Q: The target is a predicted bacterial endonuclease containing a URI domain, or possibly one domain of it.

Target sequence: MSWAVYLIKCADNTFYTGVTTDIERRVNEHNTDDKKGAKYTRARRPVALVWSEEHPNRTKACQREYEIKRWPRAKKVELTGGI

Starting antibody Fv: VH: QVQLVQSGAEVKKPGASVKVSCKASGYTFTLFHVNWVRQATGQGLEWMGWIFPYNGNTGYAQKFQGRVTMTRNTSISTAYMELSSLRSEDTAVYYCARPGINSRRYSFGYWGQGTTVTVSS VL: QSVLTQPPSVSAAPGQKVTISCSGSSSNIGRDYVSWYQQLPGTAPKLLIYDNDERPSGIPDRFSGSKSGTSATLGITGLQTGDEADYYCGTHDPKPGNPSVFGGGTKLTVL

Co-folded model of the target and the binder:
Amino acid sequence: MSWAVYLIKCADNTFYTGVTTDIERRVNEHNTDDKKGAKYTRARRPVALVWSEEHPNRTKACQREYEIKRWPRAKKVELTGGI
Amino acid sequence: QVQLVQSGAEVKKPGASVKVSCKASGYTFTLFHVNWVRQATGQGLEWMGWIFPYNGNTGYAQKFQGRVTMTRNTSISTAYMELSSLRSEDTAVYYCARPGINSRRYSFGYWGQGTTVTVSS
Amino acid sequence: QSVLTQPPSVSAAPGQKVTISCSGSSSNIGRDYVSWYQQLPGTAPKLLIYDNDERPSGIPDRFSGSKSGTSATLGITGLQTGDEADYYCGTHDPKPGNPSVFGGGTKLTVL
Repeated sequence: MSWAVYLIKCADNTFYTGVTTDIERRVNEHNTDDKKGAKYTRARRPVALVWSEEHPNRTKACQREYEIKRWPRAKKVELTGGI
Repeated sequence: QVQLVQSGAEVKKPGASVKVSCKASGYTFTLFHVNWVRQATGQGLEWMGWIFPYNGNTGYAQKFQGRVTMTRNTSISTAYMELSSLRSEDTAVYYCARPGINSRRYSFGYWGQGTTVTVSS
Repeated sequence: QSVLTQPPSVSAAPGQKVTISCSGSSSNIGRDYVSWYQQLPGTAPKLLIYDNDERPSGIPDRFSGSKSGTSATLGITGLQTGDEADYYCGTHDPKPGNPSVFGGGTKLTVL
């Protein structure tokens, strides 16, 4: 079981960063599941995956997630290749 | 385990095009950028561009803009790099690569075996 | 010309230590992480060091990396004849419109 950090782009062009063991399930939850999704993304559907990064465990993924969440938008855009 | 397996060697004449394939296995192909890097004989590594298979978006090195097209077929987990208007200077080994675990998008932990492209008259 | 500057060659005897430098700028090494690759003759590059000083699984700890300012260094101790290879540094650089840049490579000879 591997952990991943992911970046999704919301309908209002903002970004959301999270961690999961199953990116496809988690993106689907953000888009469709009012209970399991996130309040932030629910208000800003649809969302689309724009970047991900594998990590060996939850601790490493969470550390990276915390780092990325604090980045200015321009730096998050660099991860996606400018989109 | 992650594998990137590339198509076989090619011999081309100046002015032709070449399309190299990179078949991925051992991971979810759509989730990670695939990069292309080439190396002329006796020379260094030169990044050419990336494709994000999830949506097909690409970014190309300025040197190759207008001559390179990167595509993918998600149903067979395969990325492609096509280089047109070939010159003798394009003779090189072409690699596909992707980011490794716990590393940045431009820190390549997994590489294909390479595809030799020879451009000669 | 390479955005990142490496010495073209270095050499040392078996058992010795060698360092390989990689000089960049504030737009690349000064703000982003450095990777190092080993390329044995006739093979694809292999990631040796990522995130300046981290080793992937299977890379022995006689390989080390460091970064200071706009420069990075690969260190190899206990040199073996099997370490004869080309070594490349690489990093991200958003400034020149080519976000993945490599050094020109350093040929290591073990004498």

A: Both the structures and the changes in binding are computed predictions, not measurements.

Q: With the heavy chain (HC) and light chain (LC) each numbered sequentially, the first design has HC I to N at position 101 and LC P to Y at position 94. What happens?

A: HC I101 rests against target E54 and H55, and LC P94 against target E78. The pair is predicted to diminish binding greatly. No reliable pose emerges, so lost nonpolar packing and crowding by tyrosine are only possible explanations.

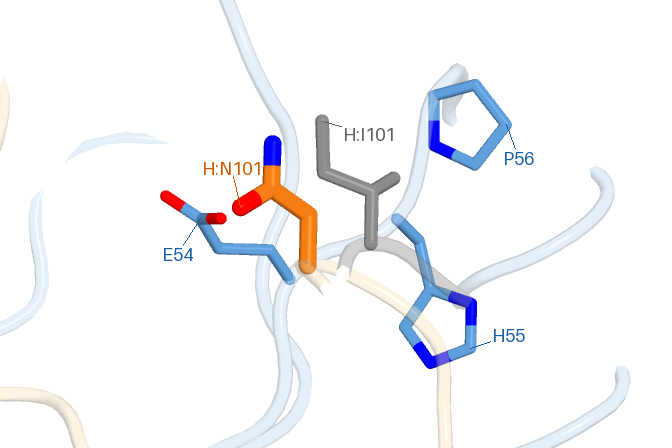
HC I to N at position 101, overlaid on the earlier pose, with the old side chain gray, the new one orange and target E54, H55 and P56 blue. The close-ups each come from a single predicted structure, whose polar contacts are dashed; the discussion ignores those that don't recur across predictions.

Q: What about HC L to I at position 31 with S to R at position 103?

A: HC L31 touches target I23 and has a backbone hydrogen bond to S52, while HC S103 grazes target E53. The predicted loss is large, and the pose uncertain. Arginine may be too bulky here, but neither substitution is isolated.

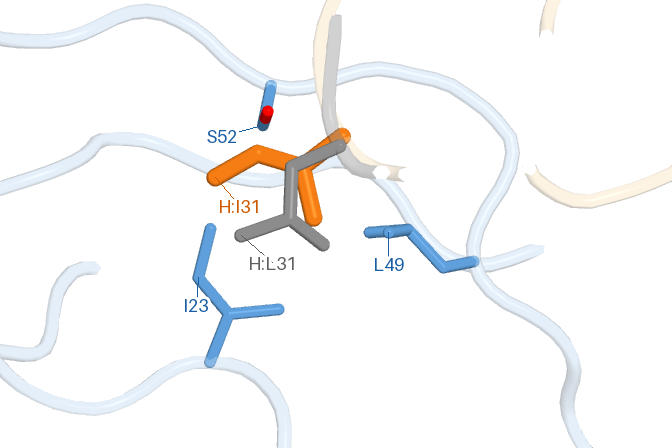
HC L to I at position 31, overlaid on the earlier pose near target I23, L49 and S52.

Q: And HC L to F at position 31 with N to F at position 57?

A: HC L31 meets target I23 and S52, and HC N57 lies against target I83. Predicted binding is essentially unchanged, so the start remains the running best. HC F31 adds target E24 and L49, and HC F57 keeps I83, but the extra contact brings no evident benefit.

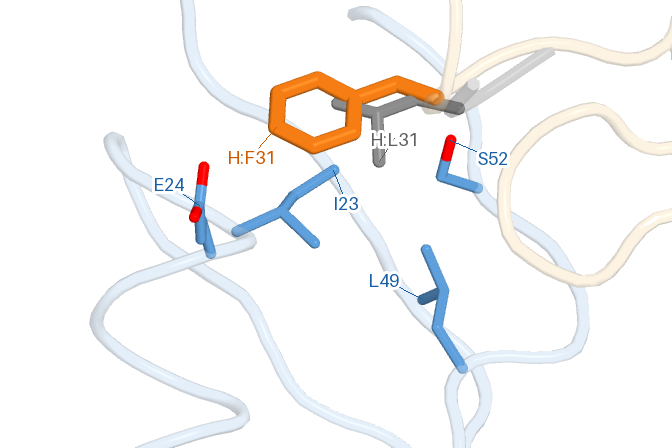
HC L to F at position 31, with target I23, E24, L49 and S52.

Q: How does HC N to D at position 57 fare with R to F at position 105?

A: HC N57 touches target I83. HC R105 leans on target L79 and hydrogen-bonds to the backbone of E78 and L79. This design is far inferior by the score and has no dependable pose. A rigid ring or a new negative charge may fit poorly.

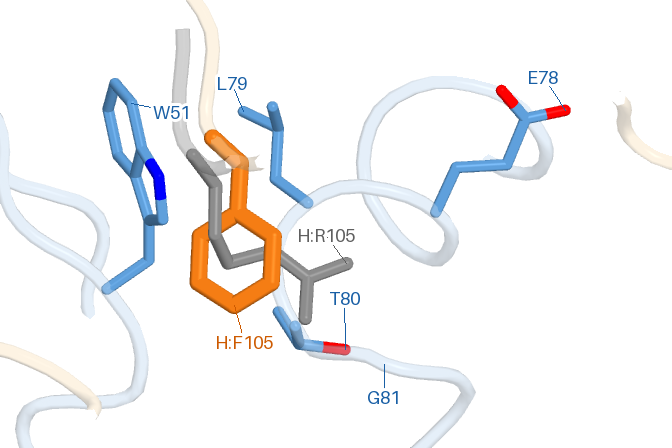
HC R to F at position 105, overlaid on the earlier pose near target W51, E78 and L79.

Q: Suppose HC takes N to P at position 55 and N to Q at position 102?

A: HC N55 has no lasting contact. HC N102 pairs backbone to backbone with target E54, hydrogen-bonds to H55 and touches P56. The predicted effect is strongly negative. The pose is unresolved, though proline could distort its loop and glutamine could crowd the backbone pairing.

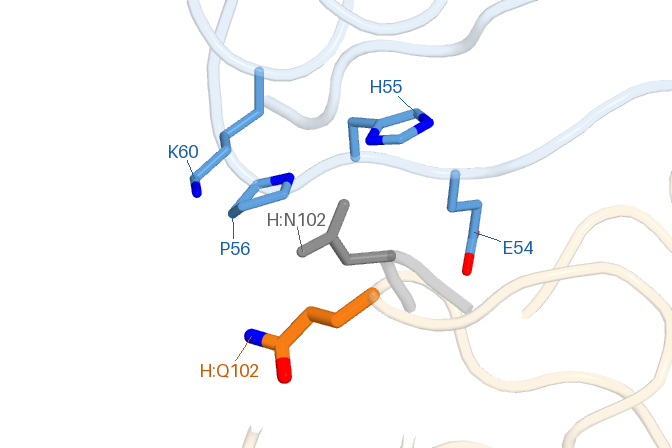
HC N to Q at position 102, overlaid on the earlier pose near target E54, H55 and P56.

Q: What about HC N to G at position 102 alone?

A: The same contacts with target E54, H55 and P56 are at stake. The substitution is predicted to boost binding greatly, making this the running best. HC G102 keeps only the backbone bond to target E54, so the contacts do not explain the gain. Glycine may let the loop meet that strand with less strain.

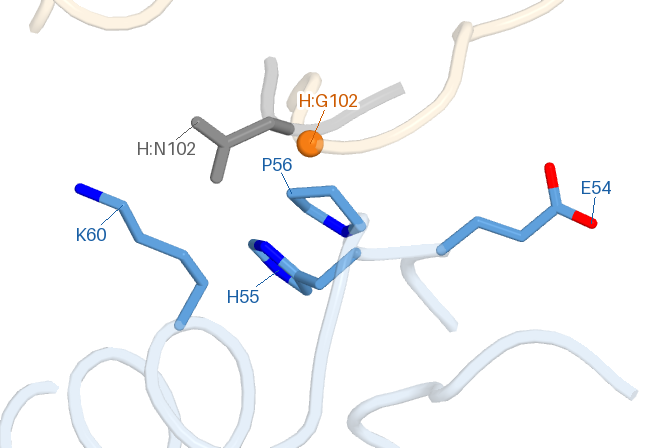
HC N to G at position 102, with target E54, H55, P56 and K60.

Q: On that background, what comes of HC L to V at position 31 and R to S at position 105?

A: HC L31 contacts target I23 and S52. HC R105 now rests on target W51 while bonding to the backbone of E78 and L79. The result is a predicted gain, and both substitutions carry forward.

HC V31 keeps leucine's contacts and adds target L49, while HC S105 touches and hydrogen-bonds to target W51. Elsewhere, HC T30 gains a hydrogen bond to target E24, and HC R104 a salt bridge to target E53. Smaller side chains may help the loops settle, though the credit cannot be divided.

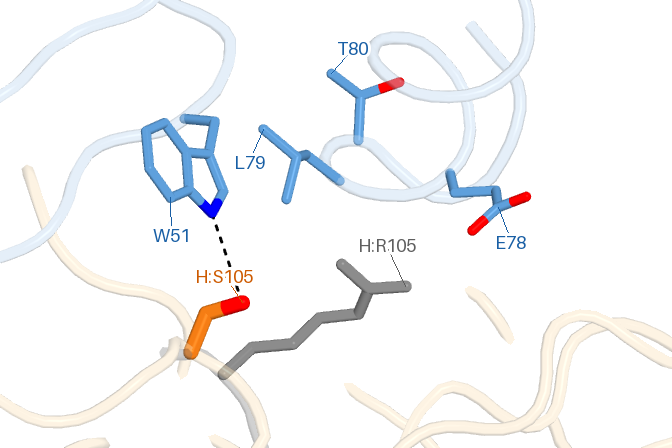
HC R to S at position 105, with target W51, E78, L79 and T80.

Q: Next is HC W to Q at position 50 with LC Y to N at position 33. How does it compare?

A: HC W50 covers target T80 and G81, and LC Y33 brushes target E67. A large predicted loss follows, with no trustworthy pose. Removing two aromatic rings may cost both contact surface and support for the binder's loops.

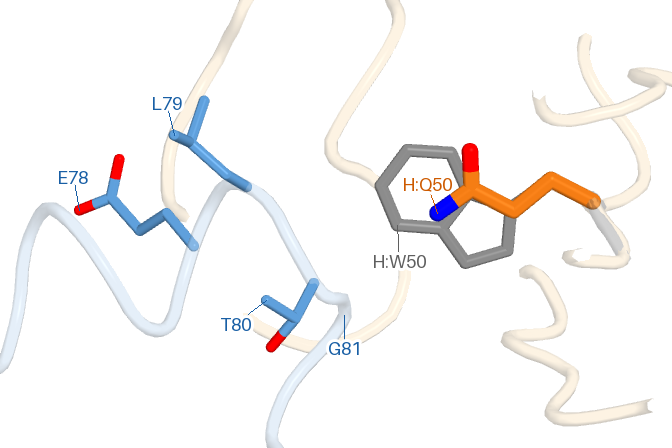
HC W to Q at position 50, overlaid on the earlier pose near target L79, T80 and G81.

Q: And HC V to H at position 31 with F to N at position 32?

A: HC V31 contacts target I23, L49 and S52, and HC F32 lies along target S52, E53 and E54. The predicted effect is neutral, and the running best stands. HC H31 keeps target I23 and S52, while HC N32 only skims E54. HC T30 loses its bond to target E24, but a new salt bridge from LC D32 to target K75 may compensate.

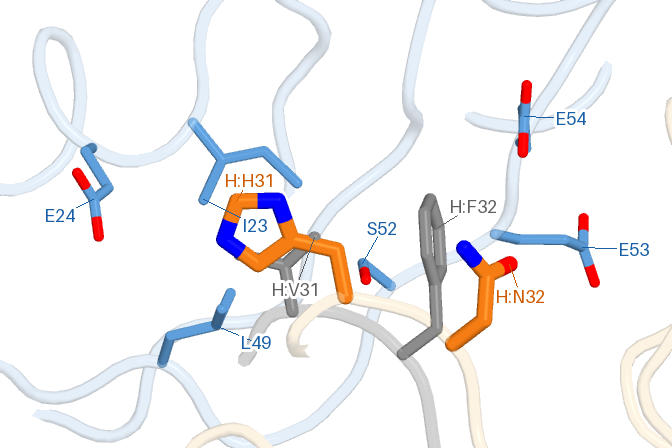
HC V to H at position 31 and F to N at position 32, with target I23, L49, S52, E53 and E54.

Q: What do HC T to A at position 30 and R to N at position 104 do?

A: HC T30 hydrogen-bonds to target E24. HC R104 forms a salt bridge with target E53 but also presses against the positively charged R64. The design is superior by the score and becomes the running best.

HC A30 and HC N104 only graze target E24 and E53, respectively, and HC W50 loses target T80. However, HC S103 now packs against target R64 and makes a backbone hydrogen bond to it. Relief of repulsion between the arginines plausibly outweighs the lost bonds, although the alanine may contribute.

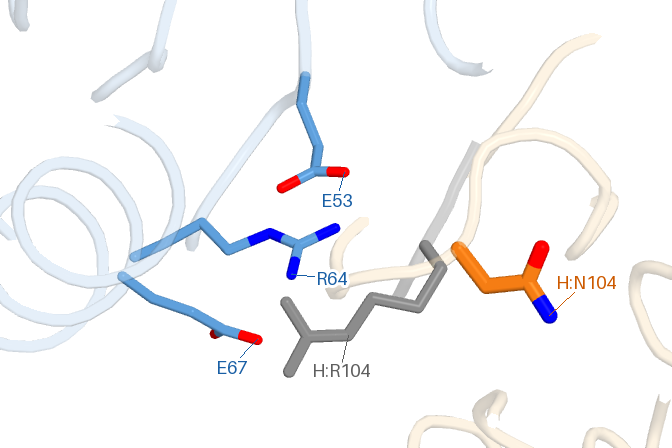
HC R to N at position 104, with target E53, R64 and E67.

Q: How about HC Y to N at position 54 with S to I at position 103?

A: HC Y54 sits on target L49, and HC S103 holds target R64. The predicted effect is negative. HC N54 scarcely reaches L49, and HC I103 trades R64 for faint contact with target E53, E54 and H55. Either loss could outweigh the contacts gained elsewhere with target W51 and E53.

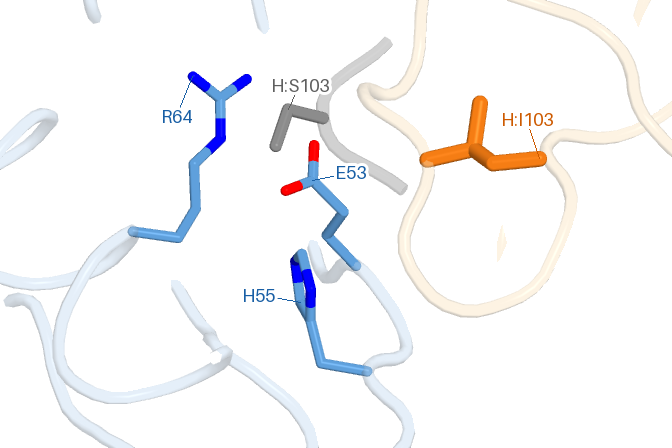
HC S to I at position 103, with target E53, H55 and R64.

Q: What follows from HC T to Y at position 28 and N to E at position 55?

A: HC T28 touches target E24, and HC N55 just reaches target L49. Together the substitutions are predicted to diminish binding sharply. Without a credible pose, crowding near E24 and an unwelcome charge near the nonpolar L49 remain guesses.

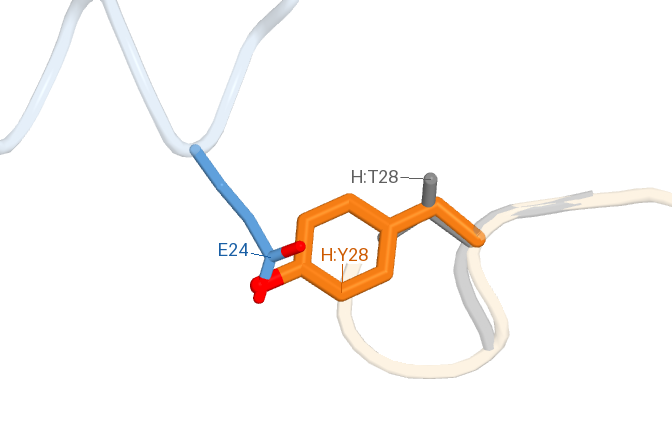
HC T to Y at position 28, overlaid on the earlier pose near target E24.

Q: And HC N to S at position 104 by itself?

A: HC N104 makes only glancing contact with target E53. The design is about level by the score, so asparagine stays. Serine touches E53 just as lightly, suggesting that either small, neutral side chain serves.

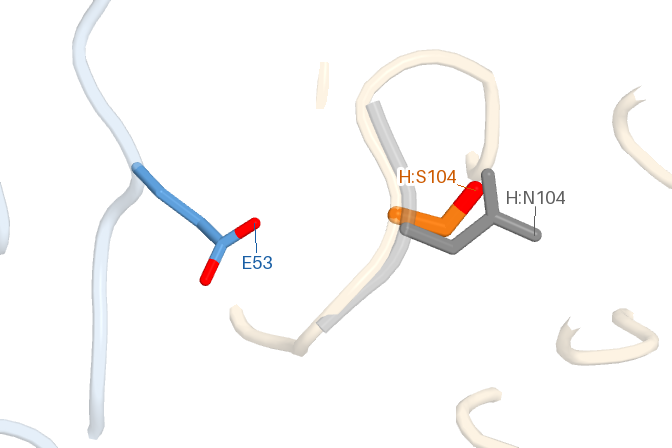
HC N to S at position 104, with target E53.

Q: What if HC N to Y at position 55 joins LC H to N at position 92?

A: HC N55 brushes target L49, and LC H92 rests on target E78. There is no clear predicted gain or loss, and neither substitution is kept. HC Y55 packs against target A48, V50 and I83, whereas LC N92 loses steady contact. Other aromatic contacts shift, and HC S105 loses its bond to target W51, so the changes may cancel.

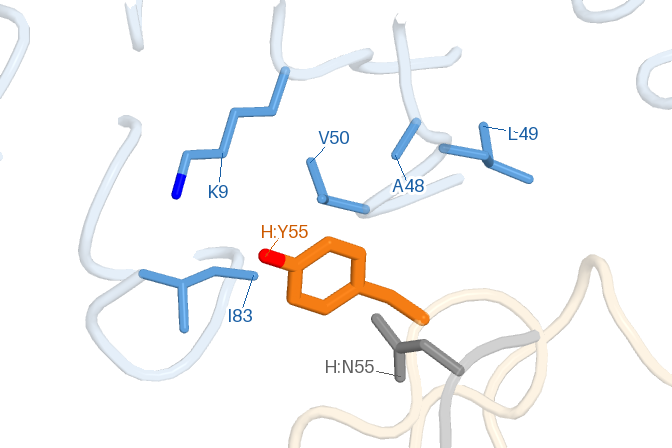
HC N to Y at position 55, with target A48, L49, V50 and I83.

Q: How does HC F to S at position 32 do alongside LC R to D at position 31?

A: HC F32 spans target S52 to E54. LC R31 forms a salt bridge with target E78, close to the like-charged K75. This is a predicted loss. HC S32 disengages, LC D31 merely grazes K75, and HC S103 loses its bond to target R64. Lost packing and the missing salt bridge probably outweigh new bonds from HC S105 to target E53.

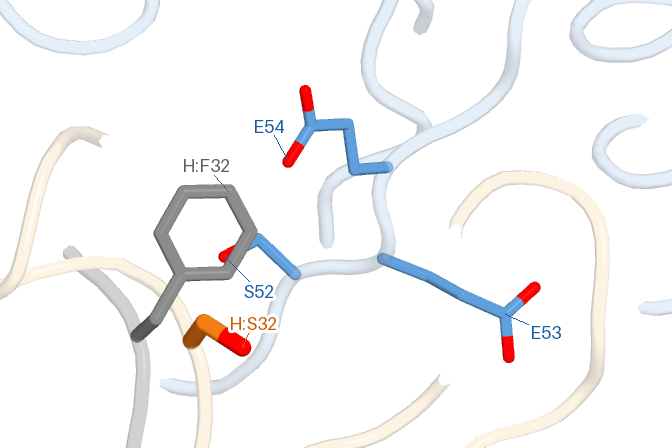
HC F to S at position 32, with target S52, E53 and E54.

Q: What about HC V to W at position 31 with LC Y to F at position 50?

A: HC V31 meets target I23, L49 and S52, while the framework residue LC Y50 skims target P56. Predicted binding holds about steady, leaving the running best in place. HC W31 touches target D22 and I23 and retains the S52 backbone bond, while LC F50 has no stable contact. HC S103 lets go of target R64, perhaps offset by new contacts with target W51, E53 and L79.

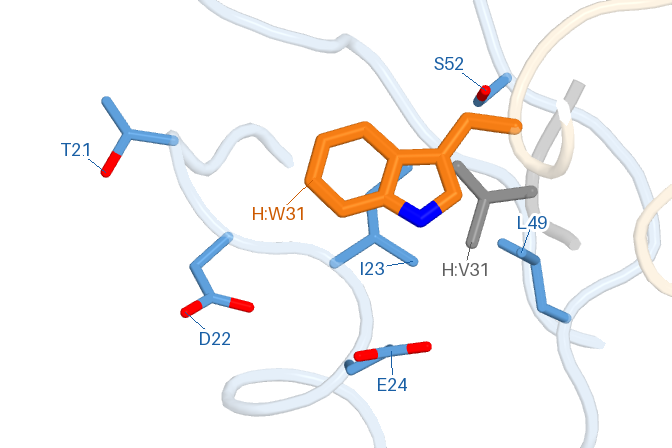
HC V to W at position 31, with target D22, I23, L49 and S52.

Q: And HC F to S at position 32 with I to L at position 101?

A: HC F32 lines target S52 to E54, and HC I101 touches E54. The design is inferior by the score. HC L101 extends to target H55 and P56, but HC S32 makes no lasting contact and LC H92 loses target E78. Both designs with this serine lose ground, which implicates it without isolating it.

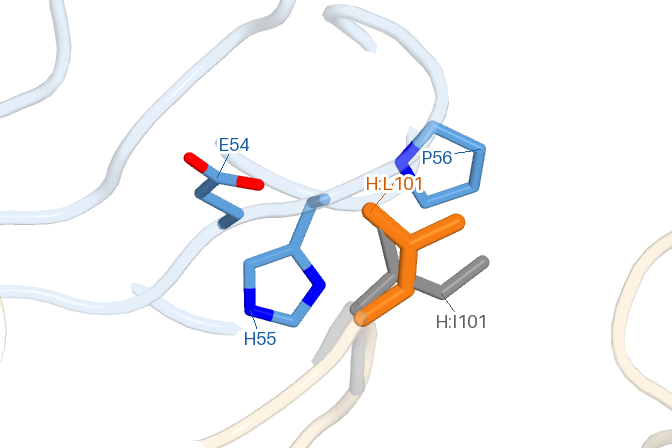
HC I to L at position 101, with target E54, H55 and P56.

Q: Which design is best overall?

A: It carries five HC substitutions: T to A at position 30, L to V at position 31, N to G at position 102, R to N at position 104 and R to S at position 105. Its predicted gain over the start is large, and its interface is confidently modelled.

Final sequence: VH: QVQLVQSGAEVKKPGASVKVSCKASGYTFAVFHVNWVRQATGQGLEWMGWIFPYNGNTGYAQKFQGRVTMTRNTSISTAYMELSSLRSEDTAVYYCARPGIGSNSYSFGYWGQGTTVTVSS VL: QSVLTQPPSVSAAPGQKVTISCSGSSSNIGRDYVSWYQQLPGTAPKLLIYDNDERPSGIPDRFSGSKSGTSATLGITGLQTGDEADYYCGTHDPKPGNPSVFGGGTKLTVL

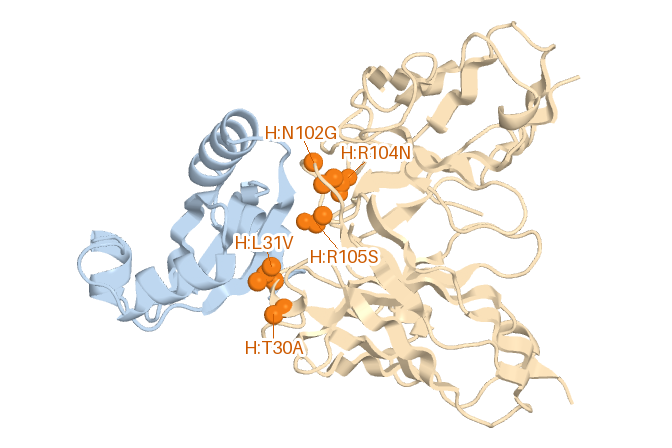
The whole final complex, with the target pale blue, the binder pale orange and side chains that differ from the start as orange spheres.

Q: What does this target want from a binder?

A: The predictions favor small, uncharged residues at HC positions 102 to 105. The clearest case is HC G102, whose backbone pairs with target E54. Paired substitutions also support serine at HC 103 against target R64, a neutral residue at HC 104, and serine at HC 105 bonding to target W51.

Around these, the favored design uses aromatic packing: HC F32 along target S52 to E54, HC H33 on W51, HC F52 and HC Y54 on L49, and HC W50 on G81 and I83. Salt bridges join HC R98 to target E54 and LC R31 to target E78. HC position 31 accepts varied side chains that preserve contact with target I23 and the backbone bond to S52.

The predictions argue against bulk at HC 102, 103 and 105, positive charge beside target R64, and serine at HC 32. They also suggest caution in replacing HC W50, HC Y54 or LC R31, though most of this evidence comes from paired substitutions. Added contacts alone do not ensure a predicted gain.